# Tuning a nanobody against an OsmC family protein

The surface this nanobody covers is mostly helical, with hydrophobic side chains set among lysine and arginines and a few loop residues at the edges. It belongs to an OsmC family protein from a Flavobacteriales bacterium. Every structure and binding effect here is computed, not measured, and may be mistaken.

Target: MESTQRSVTAELSGAPYTTRITSRGLELVADEPGDHGGADLGMRPHEILLGALASCTAITVRMYADRKQWDVGPIRVTATMDRKQEGREVETNIALTLGVSNAMPADQRERLLQIAGLCPVHRTLQSPIAISMSLEA

Starting nanobody: QVKLEESGGGLVQAGGSLRLSCAASGSISSSNIMGWFRQAPGKEREFVADIMSRFGNTYYADSVKGRFTIYRDNYKNTVYLQMNSLKPEDTAVYYCNAFVPSTLRDYWGQGTQVTVSS

Co-folded model of the target and the binder:
Amino acid sequence: MESTQRSVTAELSGAPYTTRITSRGLELVADEPGDHGGADLGMRPHEILLGALASCTAITVRMYADRKQWDVGPIRVTATMDRKQEGREVETNIALTLGVSNAMPADQRERLLQIAGLCPVHRTLQSPIAISMSLEA
Amino acid sequence: QVKLEESGGGLVQAGGSLRLSCAASGSISSSNIMGWFRQAPGKEREFVADIMSRFGNTYYADSVKGRFTIYRDNYKNTVYLQMNSLKPEDTAVYYCNAFVPSTLRDYWGQGTQVTVSS
Repeated sequence: MESTQRSVTAELSGAPYTTRITSRGLELVADEPGDHGGADLGMRPHEILLGALASCTAITVRMYADRKQWDVGPIRVTATMDRKQEGREVETNIALTLGVSNAMPADQRERLLQIAGLCPVHRTLQSPIAISMSLEA
Repeated sequence: QVKLEESGGGLVQAGGSLRLSCAASGSISSSNIMGWFRQAPGKEREFVADIMSRFGNTYYADSVKGRFTIYRDNYKNTVYLQMNSLKPEDTAVYYCNAFVPSTLRDYWGQGTQVTVSS
């Protein structure tokens, strides 16, 4: 069994709600829109979640295609979340569409679709997730 | 560490058959794609066939469709390539490959020679 650890830090230290997210010296910005009291200077947390899934899907497709020397051209992945909340119950559906810019035979496109669903982030979101909380010492 | 070991190569007459085996040792994710590539002298390596661990979905290069069959034994983490109706142009070193999408890891065997004589 292979185990890996990934870590990010989110810091909200200024005005509501611009939040700086860092890992390995790289940076993203999260925020909320103005009608939710934010400064609209970054993507909302759910949009970042969808972006992680979409980018992982695109990367996985590209890696598989490269091994086969299939020239797919630019890849576009669109992820759409439909989230329903009733009290404490939450139901979430995420739909993804995959587009490749170059023409490909239908059997190759179908294979890419099969591979797209196997990326690490897909696997993580479709597996049991334990989340724990603690305070810094 | 995953290690791939191929076997089953050799010399065969045109029209004959061979079965290649590839055994994966070490810890490999149960959701993987194993398969075969080949490289003939003076040519670039080319894809032959692969099989997904989940539900056994297979995919073949056009040049081998109808002649080669890929299948696996998940208990042994072993993939087989049954090669029938072999032609001289199938002569190549055949490499086992394992791709693990959930970790984006890629593993290669050392290769096994297949020679098809006319």

Numbering runs sequentially along each chain, without an antibody scheme. Swaps are always in the binder. Each mutant is built from and compared with the incumbent, the best design so far.

1. Q: What does Ser30Thr do in CDR1, where the serine grazes the target's Arg123? A: Predicted binding is about the same, and the incumbent stays. Threonine makes no steady contact, though the binder's Asn57 gains a backbone hydrogen bond to the target's Arg111. Position 30 seems peripheral.

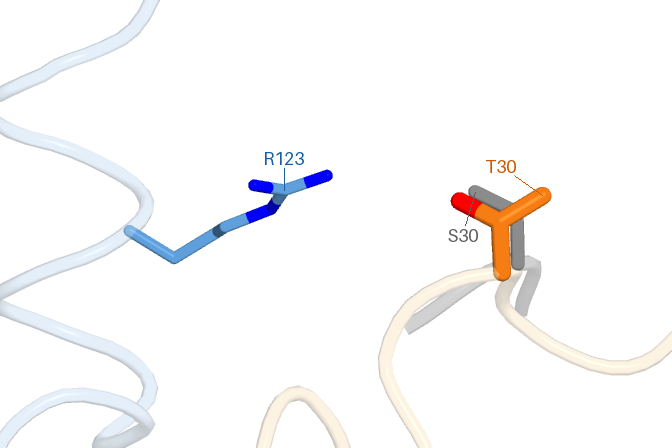
Ser30Thr near Arg123, with the old side chain gray, the new one orange and target residues blue. Here and below, any dashes link polar atoms that lie close in one sampled model; the text follows the consensus of the predictions, so the two can differ.

2. Q: How do Ser27Pro, Arg54Asn, Tyr59Asn and Leu104Ile fare together? On the target, Ser27 hydrogen-bonds to Met1's backbone, Arg54 sits near the like-charged Arg123, Tyr59 meets Trp70, Asp107 and Arg111, and Leu104 meets Thr60, Met63 and Pro120. A: They come out behind in the prediction. The mutant cannot be placed reliably on the target, and no single swap can be blamed.

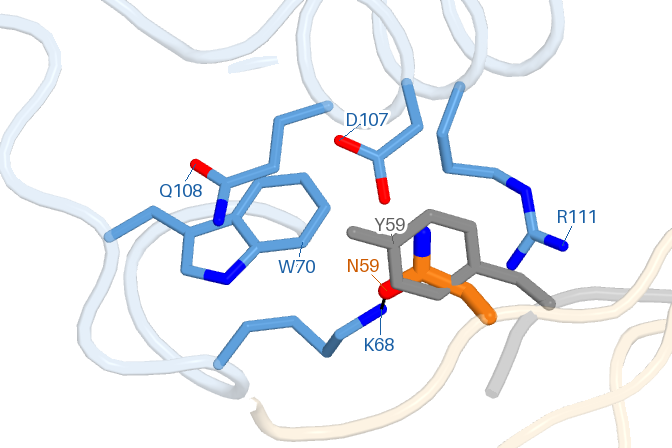
Tyr59Asn beside the target's Lys68, Trp70, Asp107 and Arg111.

3. Q: What about Ser30Thr, Asp50Arg, Tyr59Thr and Leu104Arg? Three of these sites are familiar; Asp50, in CDR2, hydrogen-bonds to the target's Tyr64 and forms salt bridges with Lys68 and Arg111. A: The predicted loss is large, and the binding geometry is uncertain. Arginine at 50 would face positive charges, a plausible cause that this combination cannot isolate.

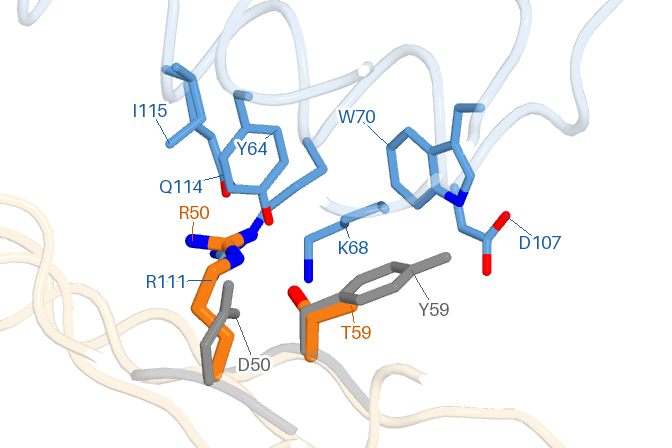
Tyr59Thr and Asp50Arg overlaid on the incumbent's pose, near the target's Tyr64, Lys68, Trp70 and Arg111.

4. Q: And Leu104Arg alone, replacing the CDR3 leucine that rests against the target's Thr60, Met63 and Pro120? A: Predicted binding is stronger, making this the new incumbent. Arginine keeps Met63 and Pro120, reaches Ile59 and hydrogen-bonds to Thr60. Its long carbon stem probably stands in for leucine while its tip adds a polar bond.

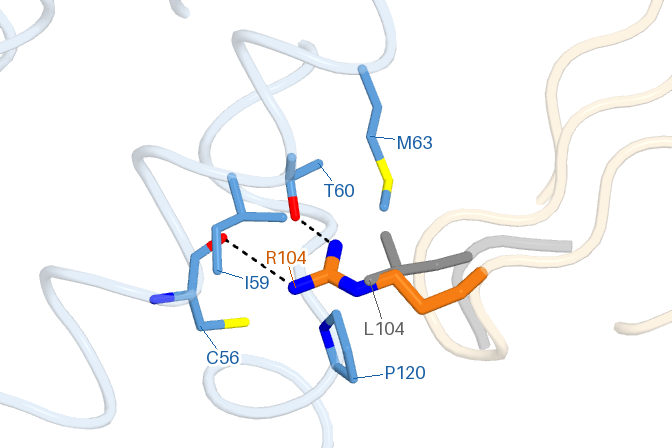
Leu104Arg among the target's Ile59, Thr60, Met63 and Pro120.

5. Q: What follows from Ser31Asp, Tyr59Asn, Arg104Phe and Asp106Leu? Besides the sites at 59 and 104, these alter Ser31, which brushes the target's Leu118 and Arg123, and Asp106, which pairs with Arg67. A: A predicted loss. Asp31 gains a salt bridge to Arg123 and Asn59 a hydrogen bond to Lys68. However, Asn59 leaves Trp70, Phe104 lacks the Thr60 hydrogen bond, and Leu106 touches Arg67 without pairing charges. Together these losses may outweigh the gains.

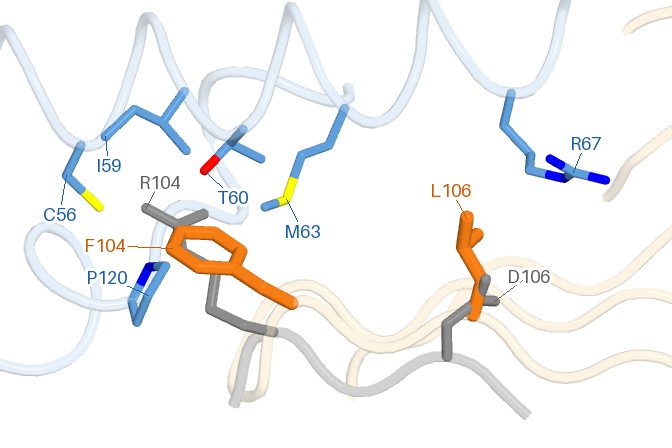
Arg104Phe and Asp106Leu beside the target's Thr60, Met63, Arg67 and Pro120.

6. Q: How does Tyr59Ile compare, given that the ring lies against the target's Trp70, Asp107 and Arg111? A: The prediction is essentially level, so the incumbent remains. Isoleucine keeps Trp70 and Arg111 but drops Asp107, and nearby contacts reshuffle. Hydrophobic bulk may supply most of what this position needs.

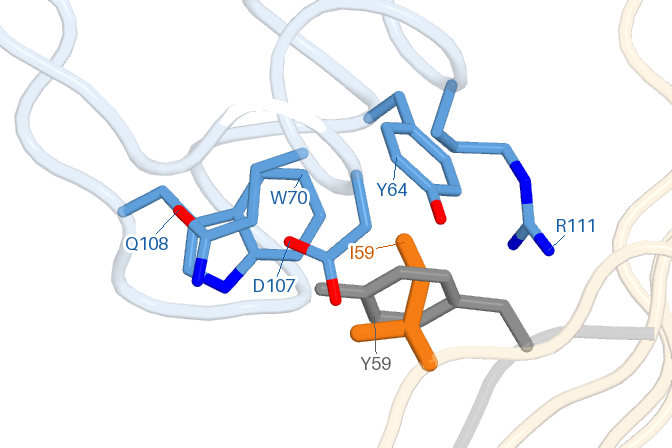
Tyr59Ile next to the target's Trp70, Asp107 and Arg111.

7. Q: What happens with Ile33Glu, Asp50Asn, Met52Thr and Asp106Tyr? Both aspartates form salt bridges, while Ile33 touches the target's Ile115 and Leu118, and Met52 touches Arg111, Gln114 and Leu118. A: Predicted binding is much weaker, with no dependable arrangement of the complex. Removing both acids and putting polar groups against hydrophobic residues could each contribute.

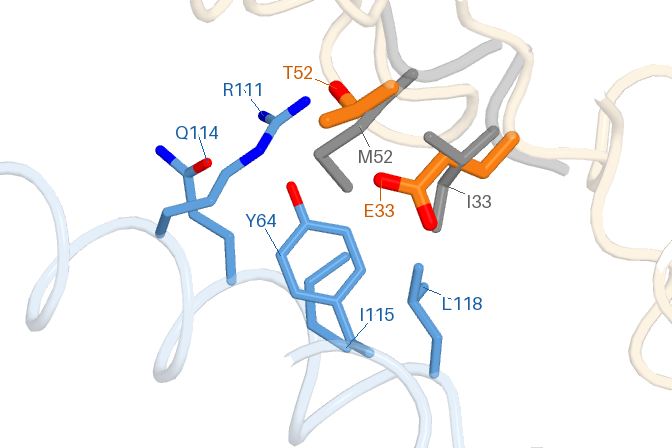
Ile33Glu and Met52Thr overlaid on the incumbent's pose, near the target's Arg111, Ile115 and Leu118.

8. Q: What does Asp50Val do by itself, at the residue linking the target's Tyr64, Lys68 and Arg111? A: It falls far behind in the prediction, and the nanobody's placement becomes unclear. Valine offers neither charge nor hydrogen bonding, which suggests that the aspartate anchors this positive patch.

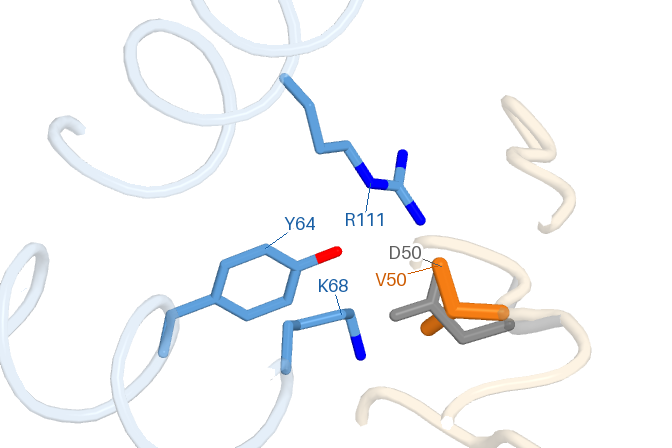
Asp50Val overlaid on the incumbent's pose, with the target's Tyr64, Lys68 and Arg111.

9. Q: How about Ile33Gly, Asp50Ala, Tyr59Leu and Phe99Trp? The newly tested site, Phe99, lies against the target's Met63 and Arg67. A: Another large predicted loss, without a trustworthy structure. Losing Asp50 could be enough, so this says little about the other swaps.

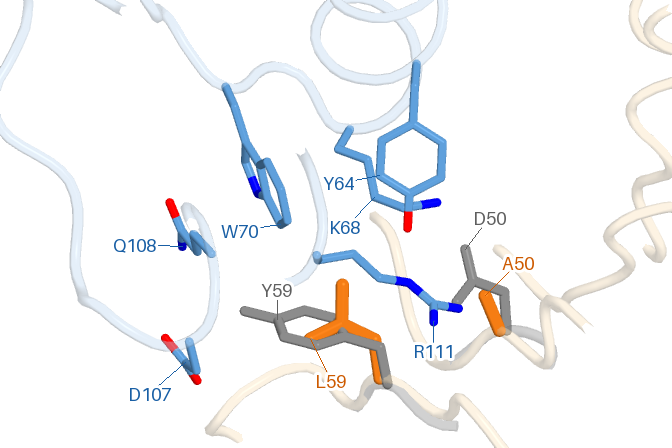
Tyr59Leu and Asp50Ala overlaid on the incumbent's pose, near the target's Tyr64, Lys68, Trp70 and Arg111.

10. Q: What comes of Arg105Glu? This arginine pairs with the target's Glu2 in the starting design but has no steady partner in the incumbent. A: Predicted binding is weaker. Glutamate finds no partner either, and the binder's Thr58 and Tyr59 actually gain contacts, so the contacts leave the result unexplained.

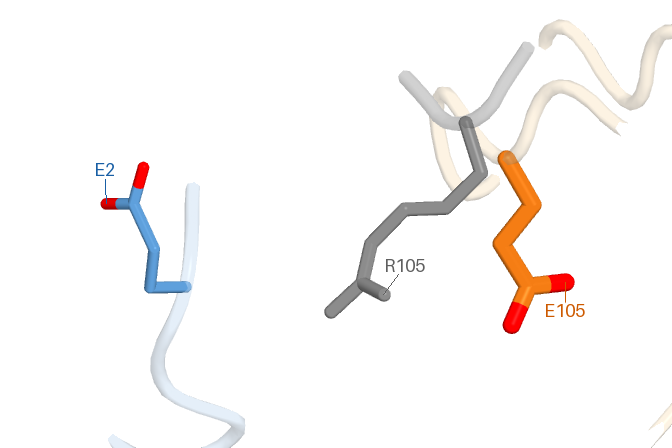
Arg105Glu with the target's Glu2.

11. Q: What if Asp50Tyr, Phe99Tyr, Arg104His and Asp106Trp arrive together? The old residues span the target from Ile59 to Lys68 and also reach Arg111 and Pro120. A: The mutant lands far behind in the prediction and has no well-defined fit. Rings replace both salt-bridging aspartates, and the missing Asp50 is again a likely contributor.

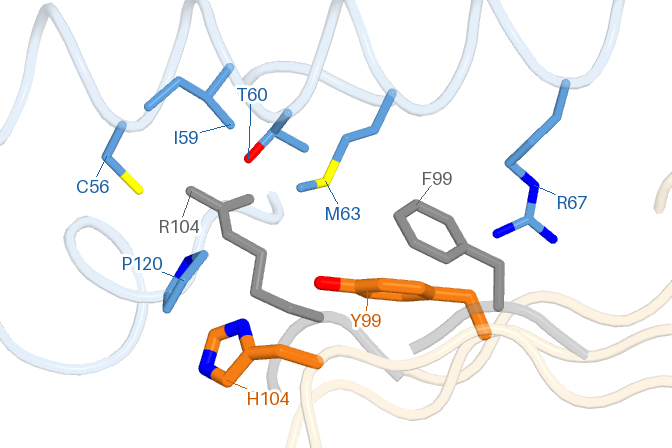
Arg104His and Phe99Tyr overlaid on the incumbent's pose, near the target's Thr60, Met63, Arg67 and Pro120.

12. Q: Where do Ser31Ala, Tyr59Met, Ser102Gly and Arg105Asn lead? Of the old residues, only Tyr59 makes substantial contact; Ser102 just skims the target's Pro120. A: To a predicted loss. Met59 keeps tyrosine's partners and adds Gln108, Gly102 touches only lightly, and Ala31 and Asn105 make no lasting contact. The binder's Arg104 loses its hydrogen bond to Thr60, perhaps an indirect effect of changing its loop.

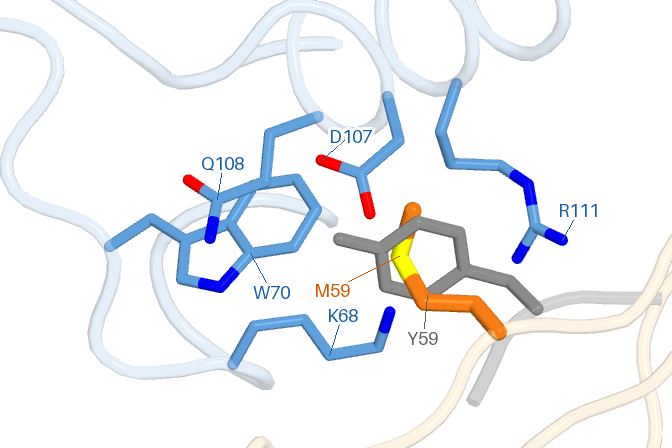
Tyr59Met beside the target's Trp70, Asp107, Gln108 and Arg111.

13. Q: What does Met52Ile change, where methionine lies across the target's Arg111, Gln114 and Leu118? A: It comes out ahead in the prediction and becomes the incumbent. Isoleucine keeps those partners and adds Ile115, while the binder's Asp50 gains a backbone hydrogen bond to Arg111. A branched, less flexible side chain may fit this helix face more snugly.

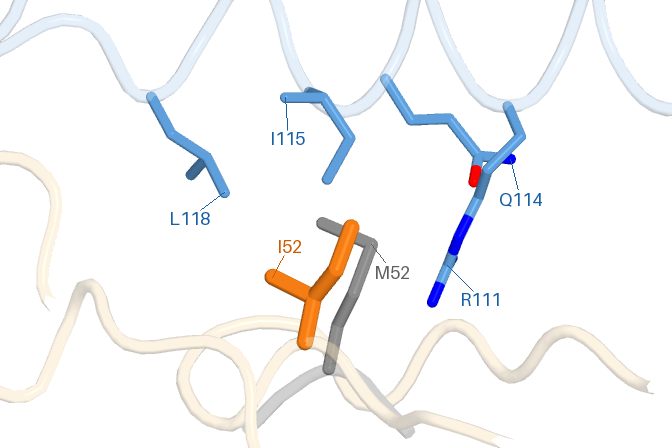
Met52Ile against the target's Arg111, Gln114, Ile115 and Leu118.

14. Q: What is the effect of Thr103Arg, at a residue just within reach of the target's Glu2? A: Predicted binding hardly moves, and the swap is not kept. Arginine forms a salt bridge with Glu2. The binder's Phe99 gains the target's Tyr64, but Pro101 loses Leu118. These shifts may cancel, and a salt bridge near a chain end may be worth little.

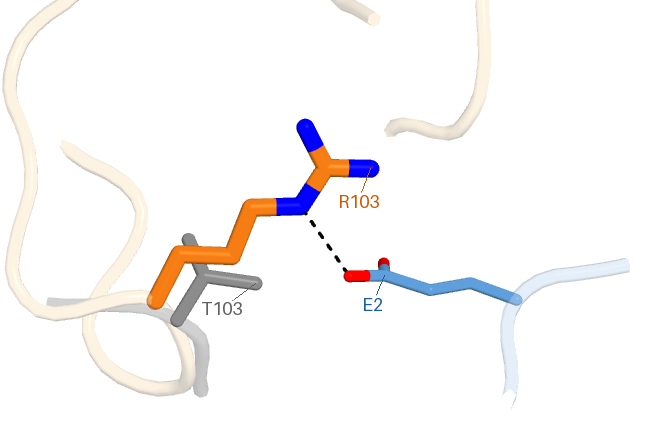
Thr103Arg facing the target's Glu2.

15. Q: How do Asn32Asp, Ile33Val, Ser102Glu and Thr103Arg combine? Asn32 has no steady contact, Ile33 meets the target's Tyr64, Ile115 and Leu118, Ser102 brushes Arg6 and Pro120, and Thr103 brushes Glu2. A: They give a predicted gain, and all four enter the incumbent. Arg103 pairs with Glu2 and the binder's Phe99 gains Tyr64, but both also happen with Thr103Arg alone. Asp32 has no regular partner, and Val33 and Glu102 touch only lightly. Added negative charge might suit this positive surface, though the contacts don't settle it.

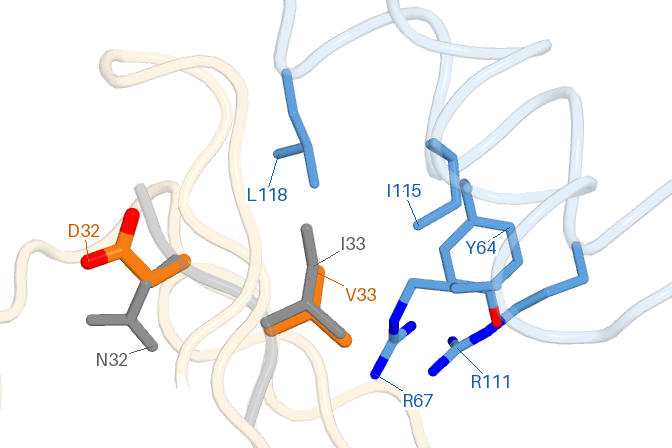
Ile33Val and Asn32Asp near the target's Tyr64, Arg111, Ile115 and Leu118.

16. Q: What about Arg104Asn, where arginine touches the target's Ile59, Met63 and Pro120 and hydrogen-bonds to Thr60? A: This mutant comes out behind in the prediction. Of those partners, asparagine keeps only Met63. It is polar, but probably too short to span the site.

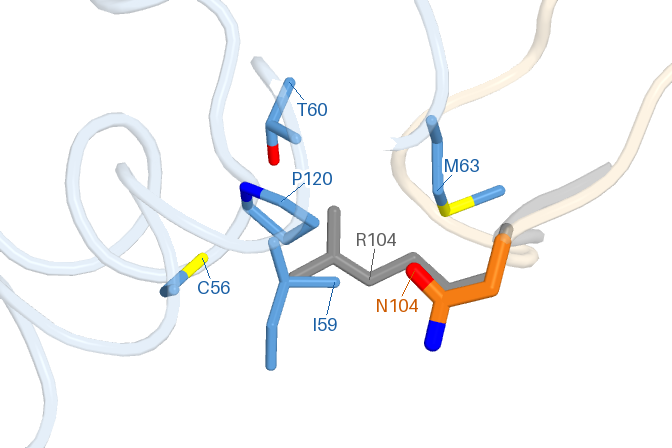
Arg104Asn among the target's Ile59, Thr60, Met63 and Pro120.

17. Q: How does Asn57Leu fare? The asparagine touches the target's Gln114 and makes a backbone hydrogen bond to Arg111. A: The prediction shows no real change, and the incumbent holds. Leucine keeps both contacts, plausibly because neither needs the side-chain amide.

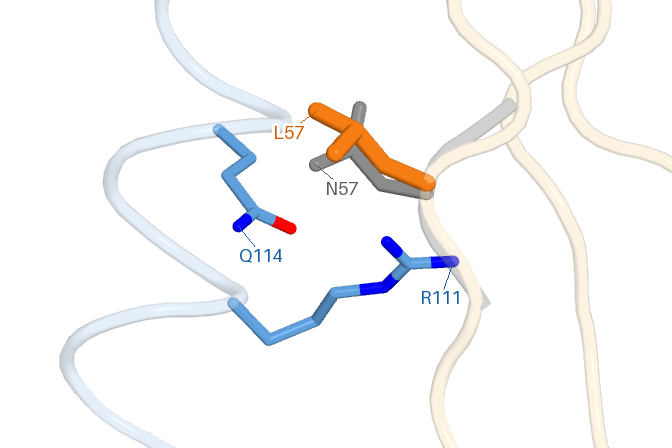
Asn57Leu beside the target's Arg111 and Gln114.

18. Q: What do Ile51Tyr, Tyr59Arg, Pro101Gly and Glu102Ala produce? Tyr59 holds the target's Trp70, Asp107 and Arg111, Pro101 rests on Leu118, and Ile51 and Glu102 graze Arg111 and Pro120, respectively. A: Predicted binding is far weaker, and the way the proteins meet is unresolved. Arginine could repel Arg111 and glycine could loosen CDR3, but neither is tested alone.

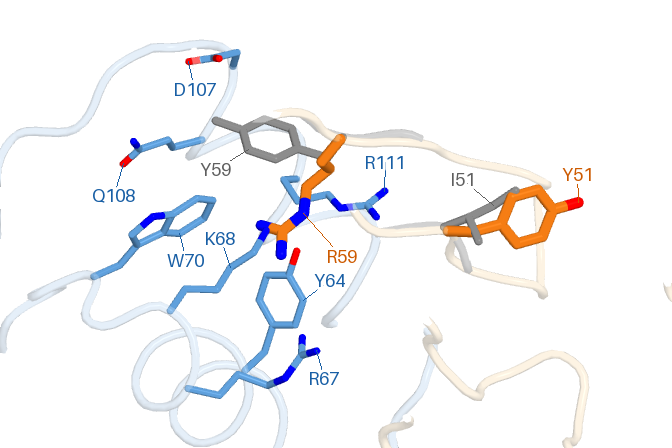
Tyr59Arg and Ile51Tyr overlaid on the incumbent's pose, near the target's Lys68, Trp70, Asp107 and Arg111.

The best design overall is mutant 15, carrying Asn32Asp, Ile33Val, Met52Ile, Ser102Glu, Thr103Arg and Leu104Arg. It comes out far ahead of the start in the prediction, with moderate confidence in the modelled interface.

Final nanobody: QVKLEESGGGLVQAGGSLRLSCAASGSISSSDVMGWFRQAPGKEREFVADIISRFGNTYYADSVKGRFTIYRDNYKNTVYLQMNSLKPEDTAVYYCNAFVPERRRDYWGQGTQVTVSS

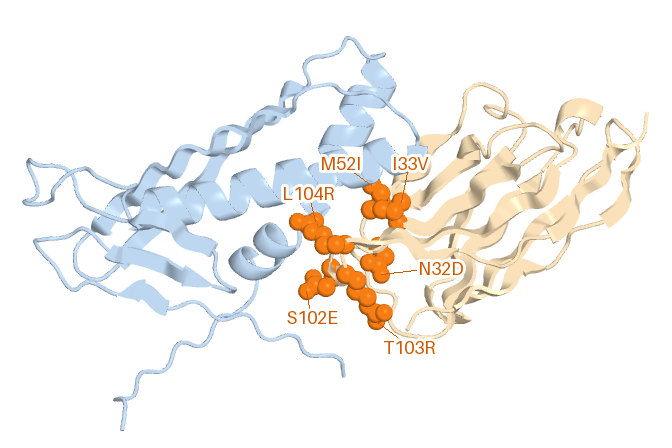
The final complex, with the target pale blue, the binder pale orange and side chains that differ from the start as orange spheres.

So what does this target want? Above all, the predictions favor aspartate at binder position 50, which in the final model engages the target's Tyr64, Arg67, Lys68 and Arg111. Every mutant lacking it shows a large predicted loss. They also favor a branched hydrophobic residue at 52, against the target's Ile115 and Leu118, and a long side chain with a hydrogen-bonding tip at 104, reaching Ile59, Thr60, Met63 and Pro120. At 59, either tyrosine or isoleucine can cover the target's Trp70 and Arg111. The binder's Phe99 and Asp106 meet the target's Arg67, although neither is tested alone.

The predictions tolerate the single swaps tried at 30, 57 and 103. They argue against removing the acid at 50, shortening 104 to asparagine, placing glutamate at 105, or assuming that a new salt bridge is enough for a gain.